The target is interleukin-18-binding protein from snakes. Its site is a surface of strands and loops, where aromatic and aliphatic side chains lie among polar groups.

Target sequence: MPPSAPDARTLTGCLLLVLLSVSPSIQAPAAKEESQITSLLQPQPSIGQKVQVSCVGRTVHPESGIMYWLANGTFVDQLYPNGTVKEEATEEKGSKLTRKLIFSPLMAQHLRTRFDCFITDPSGVFQKTIQWDRSNPKSCKS

The starting design is a 90-residue minibinder: ELEFNKKFGAYLYIEPPAKNGDIPDHVNVEFIAPEDASEEVMAELRKAIEEELEEIARVAEEAIGLKVDPNEAALQTQKNKIALRIKIKQ

Predicted complex (target, then binder):
């Protein structure tokens, strides 16, 4: 029975110690490349069909960089617990991050919902928003 | 102390506002467990974060100089990482 074995009480104690050490000692920006979201790969929206949007980017800090989607500022799995809109697992290949957002199916309400992809790492917070086709003249005429 | 930091880490980020010039809406606290942490260890870590959310919020407030609302917080787990988003009060 090792005294350092992690259990719930040990994890709570470790969490508090880590939190007390979270001070503004921010890692220096030393990256030679920049973290960024390079693109959102999205098809033409088709209501009633399964639609996939892929967020593609990179993190210069693969050990801590994280990619996630938000729907109206909320995690997708929290807003859509039944899985009608869901994230797939983040694909990590070196510094490259890819994460798919799946609409099963795409509904008209989704075209009125803001979906953002984020990467966060010690160099910053990077974001791109899905831009559905807004060339519909009705939305511009009023 | 240093041995603990070798096993677990935390980073704090301010998410940018929706429009330039606005006040930020959320702080993100990322918790990083060892790369080999099991799903069971991650579930226990998530539960610990939820149980200590008010204290985490207090630490975040001290770090960023803004008040936050721990009742408007959400978590997402990805492998050995947990993102905690807490609403900034304004």
């Amino acid at each position: 029975m090792p005294p350092s074995a992690p259990d719930a009480r040990t994890l709570t104690g470790c969490l508090l110690l880590v939190l007390l050490s979270v001070s503004p000692s921010i890692q220096a920006p030393a990256a030679k490349e920049e973290s960024q979201i390079t693109s959102l790969l999205q098809p033409q929206p088709s209501i009633g069909q399964k639609v996939q949007v892929s967020c593609v980017g990179r993190t210069v800090h693969p050990e801590s960089g994280i990619m996630y989607w938000l729907a109206n500022g909320t995690f997708v799995d929290q807003l859509y617990p039944n899985g009608t809109v869901k994230e797939e697992a983040t694909e990590e290949k070196g510094s490259k991050l890819t994460r798919k957002l799946i609409f099963s199916p795409l509904m008209a309400q989704h075209l009125r919902t803001r979906f953002d992809c984020f990467i966060t790492d010690p160099s910053g917070v990077f974001q791109k928003t899905i831009q559905w086709d807004r060339s519909n003249p009705k939305s511009c005429k009023s | 102390e240093l041995e603990f930091n070798k096993k677990f880490g935390a980073y704090l980020y301010i998410e940018p506002p929706a429009k330039n010039g606005d006040i930020p809406d959320h702080v993100n606290v990322e918790f990083i467990a060892p790369e080999d942490a099991s799903e069971e260890v991650m579930a226990e870590l998530r539960k610990a974060i939820e149980e200590e959310l008010e204290e985490i919020a207090r630490v975040a407030e001290e770090a960023i100089g803004l008040k936050v609302d721990p009742n408007e917080a959400a978590l997402q787990t990805q492998k050995n990482k947990i993102a905690l988003r807490i609403k900034i009060k304004q």

All structures and binding outcomes here are computed predictions, and none comes from an assay. Each variant makes its substitutions in the best design so far and is compared with it.

True or false: Q78M changes predicted binding very little? False; it deteriorates sharply. Gln78, on the binder's third strand, lies against target Ile66 and Arg99 and hydrogen-bonds to target Thr90 and the Met67 backbone. The variant cannot be placed reliably, probably because methionine lacks the amide that makes those bonds.

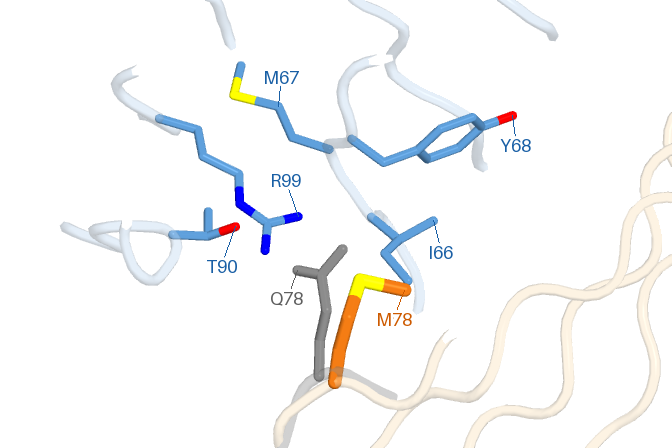
Q78M is overlaid on the earlier pose, with the old side chain gray, the new one orange, and target residues including Met67 and Thr90 blue. Dashes in these pictures mark polar contacts in a single prediction; the text counts only contacts that most of the models share.

Do E52K, L75P and R85M together weaken predicted binding? Yes, greatly. Binder Glu52 originally touches target Thr12, and binder Leu75 grazes target Phe75. Binder Arg85 rests on target Leu70 and Phe75 and hydrogen-bonds to the Gly73 backbone. No dependable pose remains. Proline may disrupt the third strand, and methionine cannot supply arginine's bond, but their effects are not separated.

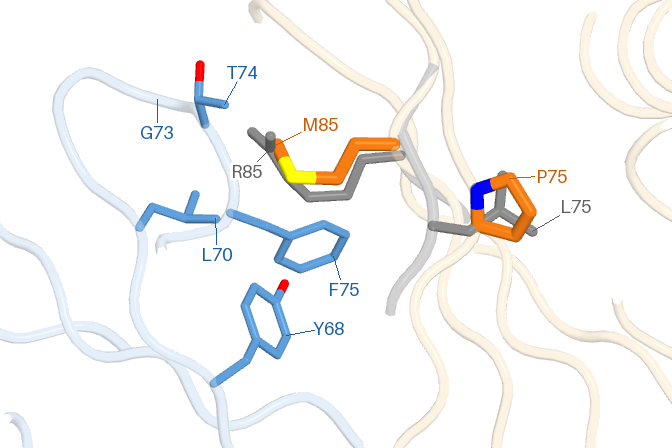
R85M and L75P are overlaid on the earlier pose near target Leu70, Gly73 and Phe75.

If Q78L were adopted, would it be worth keeping? No, predicted binding declines steeply, and the binder's placement becomes uncertain. Leucine, like methionine, cannot hydrogen-bond through its side chain to target Met67 or Thr90. Both results suggest that this position needs polar groups as well as bulk.

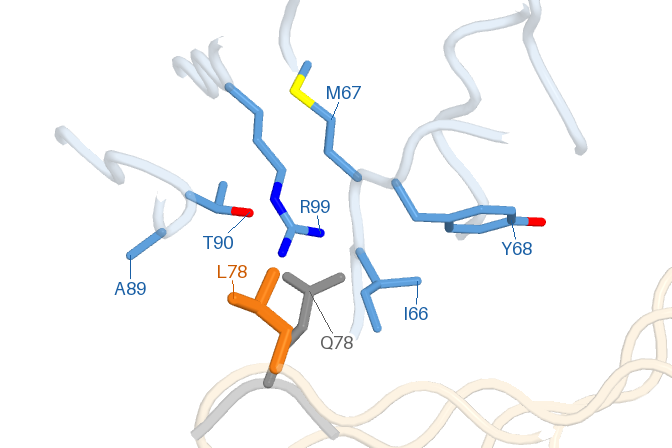
Q78L is overlaid on the earlier pose beside target Ile66, Met67 and Thr90.

How would you describe the impact of I49K on predicted binding? Negligible, most likely. Ile49, in the binder's second helix, touches target Leu15, whereas lysine finds no lasting partner. The pose moves, and binder Phe8 and Phe31 also leave their target leucines, suggesting that these contacts near the target's N-terminus contribute little.

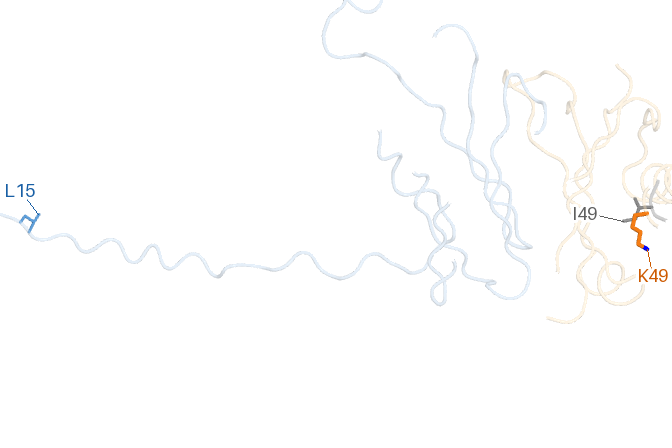
I49K is shown with target Leu15.

Does F4L leave predicted binding unchanged? No, it goes far down. Phe4, in the binder's first helix, has no consistent target contact, yet the variant has no trustworthy pose. The contacts do not explain this; perhaps the ring supports the binder's own fold.

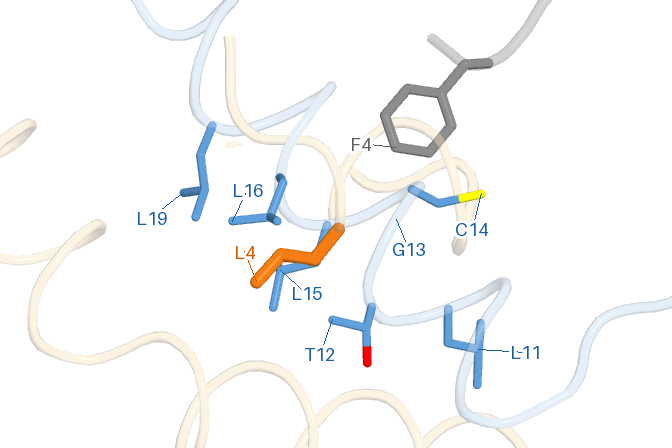
F4L is overlaid on the earlier pose with target Leu11, Leu15 and Leu19.

True or false: A83L makes little difference to predicted binding? False; it improves greatly. Ala83, on the binder's fourth strand, only brushes target Ile66 and Phe75. Leucine settles against target Tyr68 and Phe75, plausibly filling a hydrophobic gap beside their rings. Binder Tyr13 also gains hydrogen bonds to target Tyr68 and Thr120. A83L is carried forward.

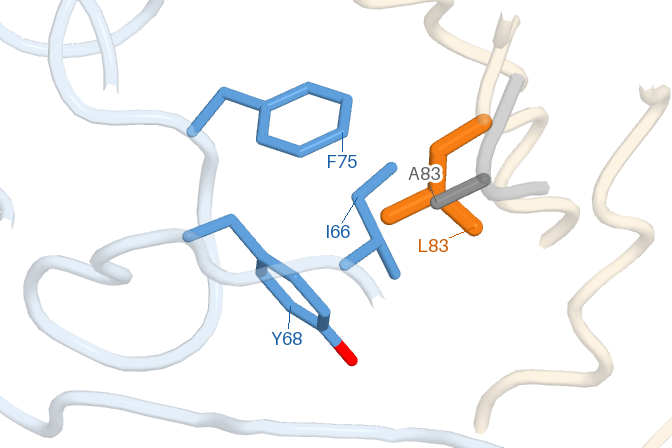
A83L is shown beside target Ile66, Tyr68 and Phe75.

Does K81A weaken predicted binding? Yes, severely. Lys81, on the binder's fourth strand, lies along target Ser64 and Ile66. With alanine the complex has no reliable arrangement, probably because a methyl group is too short to cover that surface.

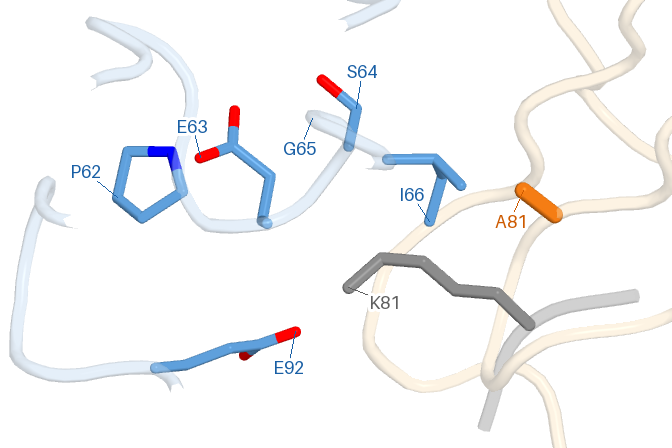
K81A is shown near target Ser64, Ile66 and Glu92.

Would Q76F be worth keeping? No, predicted binding declines sharply. Gln76, on the binder's third strand, touches target Phe75 and hydrogen-bonds to target Glu87 and Arg99. Phenylalanine meets target Ile66, Tyr68, Phe75 and Arg99 but forfeits those bonds, and binder Tyr13 loses its own as the pose moves. Extra packing apparently cannot repay the polar losses.

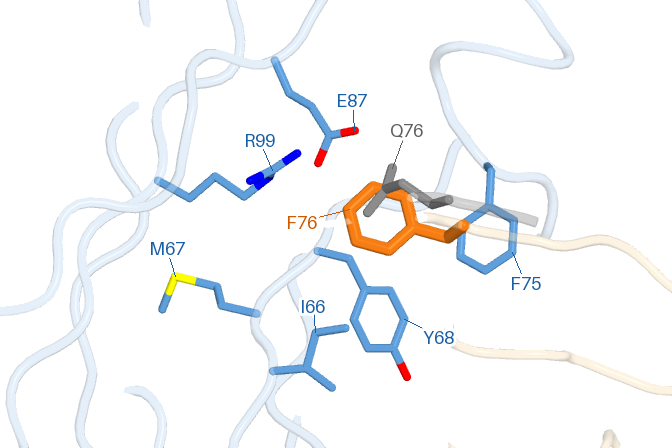
Q76F is shown among target Tyr68, Phe75, Glu87 and Arg99.

What impact does R85E have on predicted binding? Strongly negative, most likely, with no credible pose. Glutamate at this fourth-strand binder position is shorter than arginine and cannot donate a hydrogen bond to the target's Gly73 backbone. It probably also covers target Leu70 and Phe75 less well.

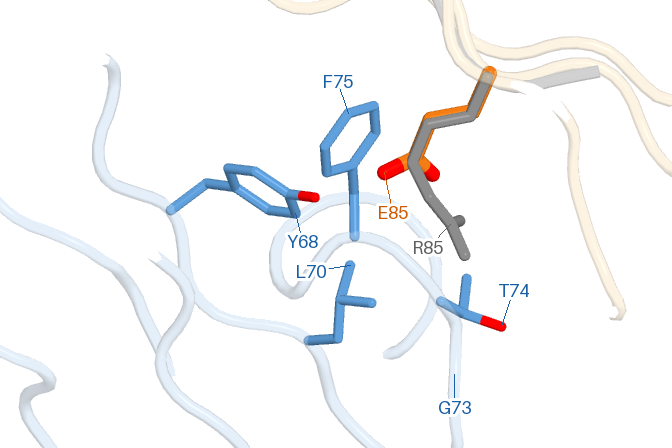
R85E is overlaid on the earlier pose beside target Leu70, Gly73 and Phe75.

Do E15N, P17V and K19E leave predicted binding unchanged? No, it goes up, in an altered pose. On the binder's first strand, Glu15 bonds to target Tyr68 and touches Phe118, while Asn15 instead hydrogen-bonds to the target's Asp121 backbone. Binder Pro17 and Lys19 have no regular partners, but their replacements do. Val17 meets target Val125, and Glu19, in a loop, touches target Phe118 and bonds through its own backbone to target Arg114 and Gln127. This broader engagement may explain the gain, though no substitution can take sole credit. All three are carried forward.

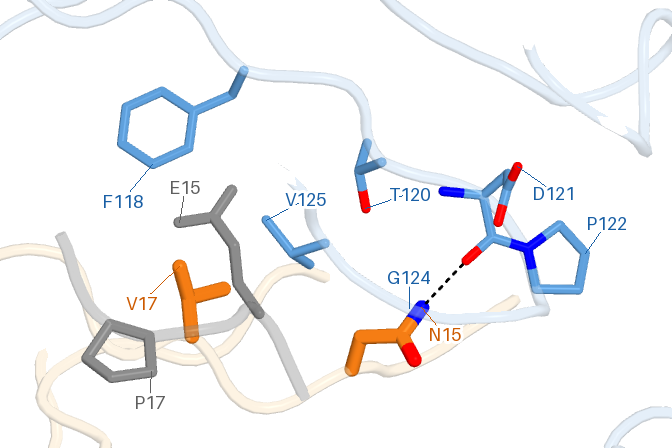
E15N and P17V are shown near target Asp121 and Val125, with the old binder overlaid on the new pose.

True or false: I14V changes predicted binding very little? True. The pose moves, but neither isoleucine nor valine at this first-strand binder position keeps contact with the target. The best design so far retains Ile14.

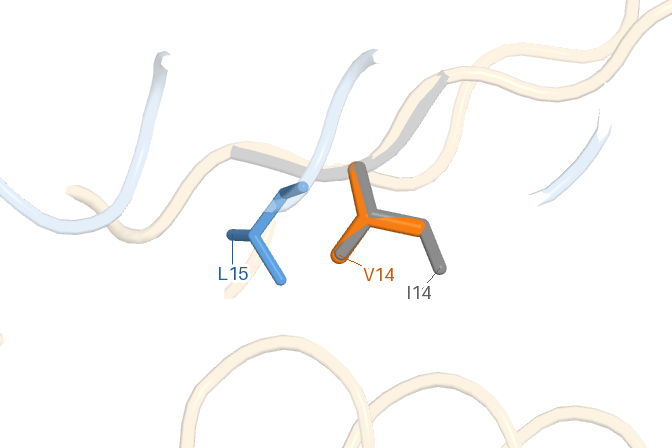
I14V is shown with target Leu15, with the old binder overlaid on the new pose.

Do L2D, K6Y and K81L weaken predicted binding? Yes, they do. Binder positions 2 and 6, in the first helix, make no lasting target contact before or after. Binder Lys81 by now hydrogen-bonds to the target's Gly65 backbone and forms a salt bridge with target Glu92. Leucine keeps only the packing against target Ser64 and Ile66. The polar losses are a plausible cause, although the helix substitutions could contribute.

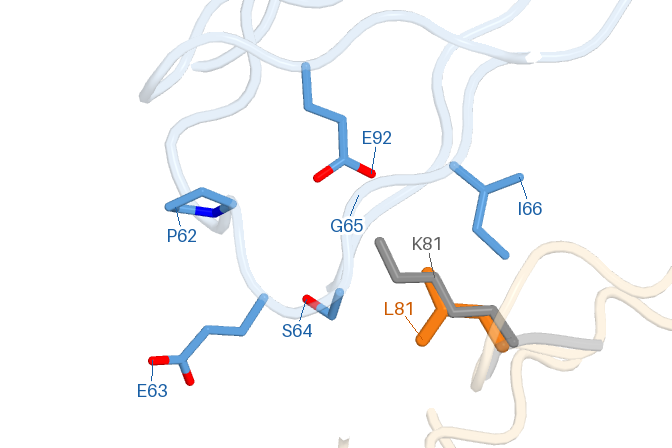
K81L is shown beside target Ser64, Gly65, Ile66 and Glu92.

If E35K were adopted, would it be worth keeping? Yes, predicted binding improves. Glu35, in a binder loop, sits near the similarly charged target Glu63. Lysine finds no stable partner, so relief of repulsion is the likely benefit. In the adjusted pose, binder Asn15 and Glu30 gain hydrogen bonds to target Thr120, and target Arg99 switches its bond from binder Gln76 to binder Gln78. E35K is carried forward.

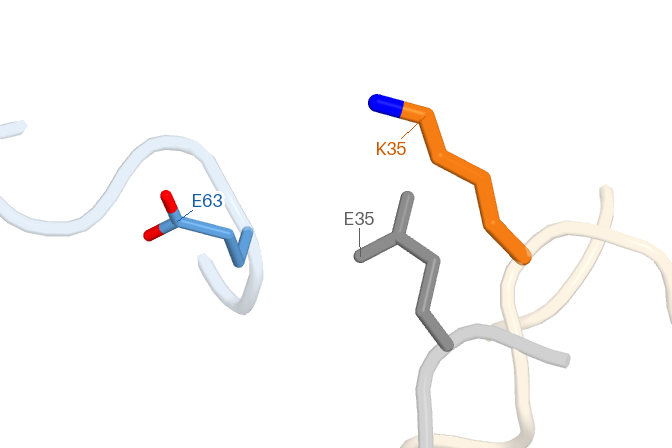
E35K is shown with target Glu63.

How would you describe the joint impact of E19D, I82L and R85A on predicted binding? Very negative, most likely. Binder Asp19 keeps the backbone bond to target Gln127, but loses target Arg114 and Phe118 and approaches the target's negative Asp116. Binder position 82 loses a faint contact with target Ile66. Binder Ala85 still touches target Phe75 but gives up Leu70 and Gly73. The pose changes, and losses at either 19 or 85 could be responsible.

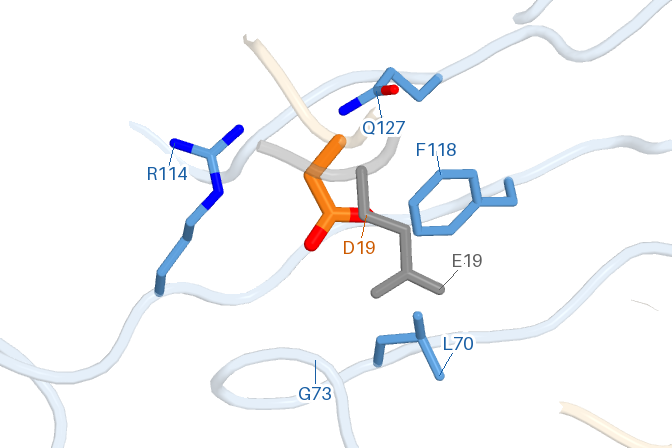
E19D is shown with target Arg114, Phe118 and Gln127.

Does Y13L leave predicted binding unchanged? No, it goes down. Tyr13, on the binder's first strand, spans target Ser64 and Pro122, while leucine reaches only Pro122. Binder Asn15 also loses its bonds to target Thr120 and Asp121, so the ring may help seat this strand.

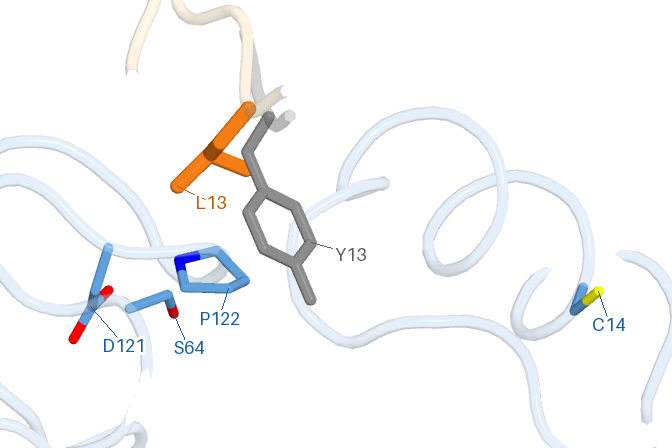
Y13L is shown beside target Ser64, Asp121 and Pro122.

True or false: V17F, E30D and A63S together hardly alter predicted binding? True. Binder Phe17 extends beyond target Val125 to Phe118 and Gln127. Asp30, on the binder's second strand, still touches target Ile66 and bonds to target Thr120, but no longer packs against the latter. Binder position 63 stays out of contact. Gains and losses may cancel, or each may be small. None is carried forward.

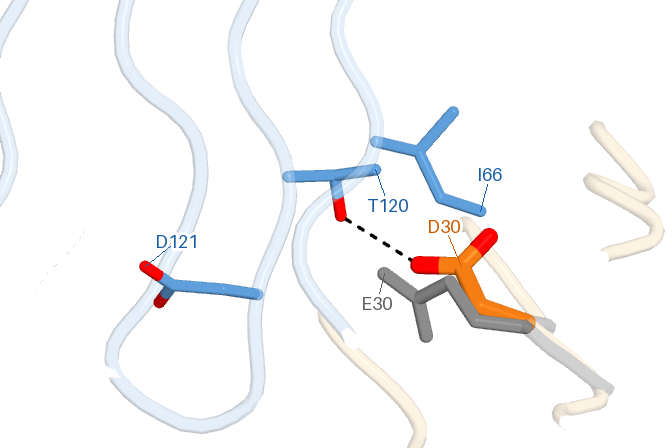
E30D is shown near target Ile66, Thr120 and Asp121.

Does L83G weaken predicted binding? Yes, greatly. Binder Leu83 fits against target Tyr68 and Phe75, whereas glycine merely skims target Ile66 and Phe75. Binder Asn15 loses its hydrogen bonds too. Together with the alanine comparison, this suggests that the aromatic patch needs a substantial hydrophobic partner.

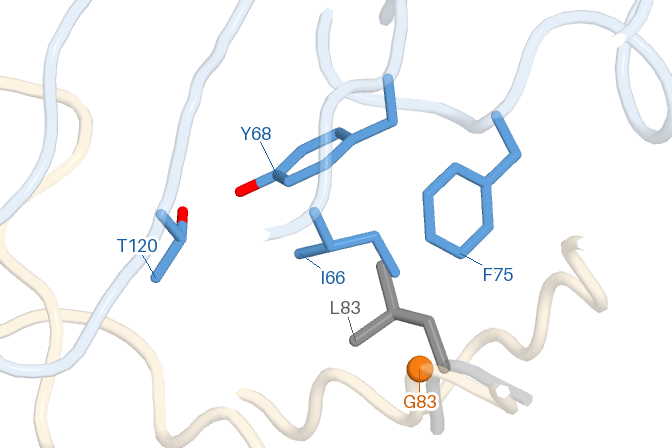
L83G is shown beside target Ile66, Tyr68 and Phe75.

Would Y13F be worth adopting? Not especially; predicted binding barely changes. Binder Phe13 still covers target Ser64 and Pro122 and adds Asp121, although binder Asn15 and Glu30 lose their bonds to target Thr120. Given the leucine result, the ring seems to matter more than the hydroxyl. Tyrosine stays.

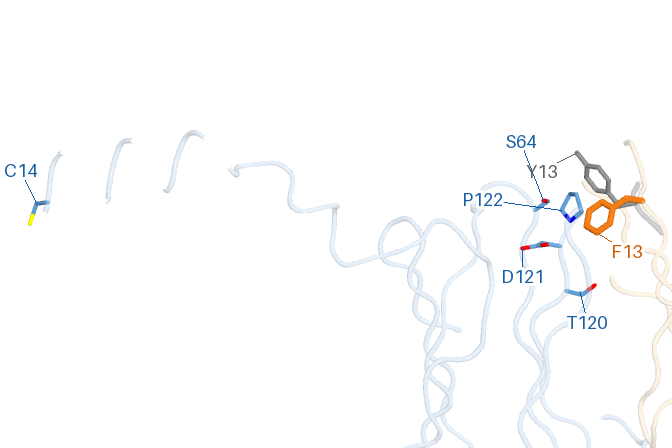
Y13F is shown with target Ser64, Asp121 and Pro122.

What impact do N5L, N15E and Q76K have on predicted binding? Strongly negative, most likely. Binder position 5 has no regular partner either way. Binder Glu15 touches target Gly124 but lacks asparagine's bonds to target Thr120 and Asp121, and binder Asn28 and Glu30 also release Thr120. Binder Lys76 forms salt bridges with target Asp77 and Glu87, yet lies near the target's positive Arg99. That repulsion and the lost bonds may outweigh the bridges, though no single cause is isolated.

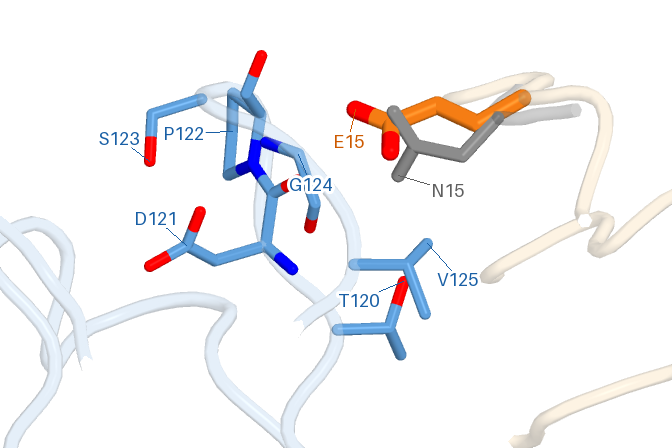
N15E is shown near target Thr120, Asp121 and Gly124.

The best design overall carries E15N, P17V, K19E, E35K and A83L. It is predicted to bind far better than the start, with a confidently modelled interface.

Final sequence: ELEFNKKFGAYLYINPVAENGDIPDHVNVEFIAPKDASEEVMAELRKAIEEELEEIARVAEEAIGLKVDPNEAALQTQKNKILLRIKIKQ

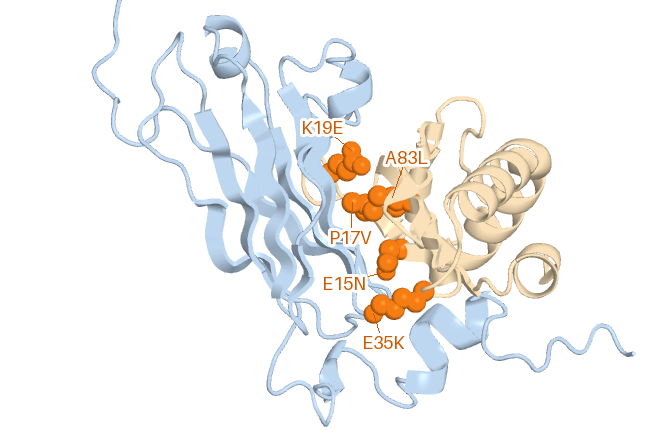
The final complex shows the target in pale blue and the binder in pale orange, with side chains that differ from the start as orange spheres.

Against this target, the predictions favor a binder sheet that combines hydrophobic packing with well-placed polar groups. The clearest preference is for a hydrophobic side chain such as leucine at binder position 83, against target Tyr68 and Phe75. Around it, they favor glutamine at 76 for target Glu87, glutamine at 78 for target Met67, Thr90 and Arg99, lysine at 81 for target Gly65 and Glu92, and arginine at 85 for target Leu70, Gly73 and Phe75.

Along the binder's first strand and the following loop, they favor an aromatic ring at 13 and the combination of Asn15, Val17 and Glu19, supported as a group. Binder Asn28 and Glu30 add hydrogen bonds to target Thr120, and lysine is preferred over glutamate at binder position 35, near target Glu63.

The predictions argue against shrinking binder positions 81 or 83, making 76 or 78 hydrophobic, reversing the charge at 85, or bringing like charges together. They also favor keeping binder Phe4, a reminder that a residue can matter without a lasting target contact.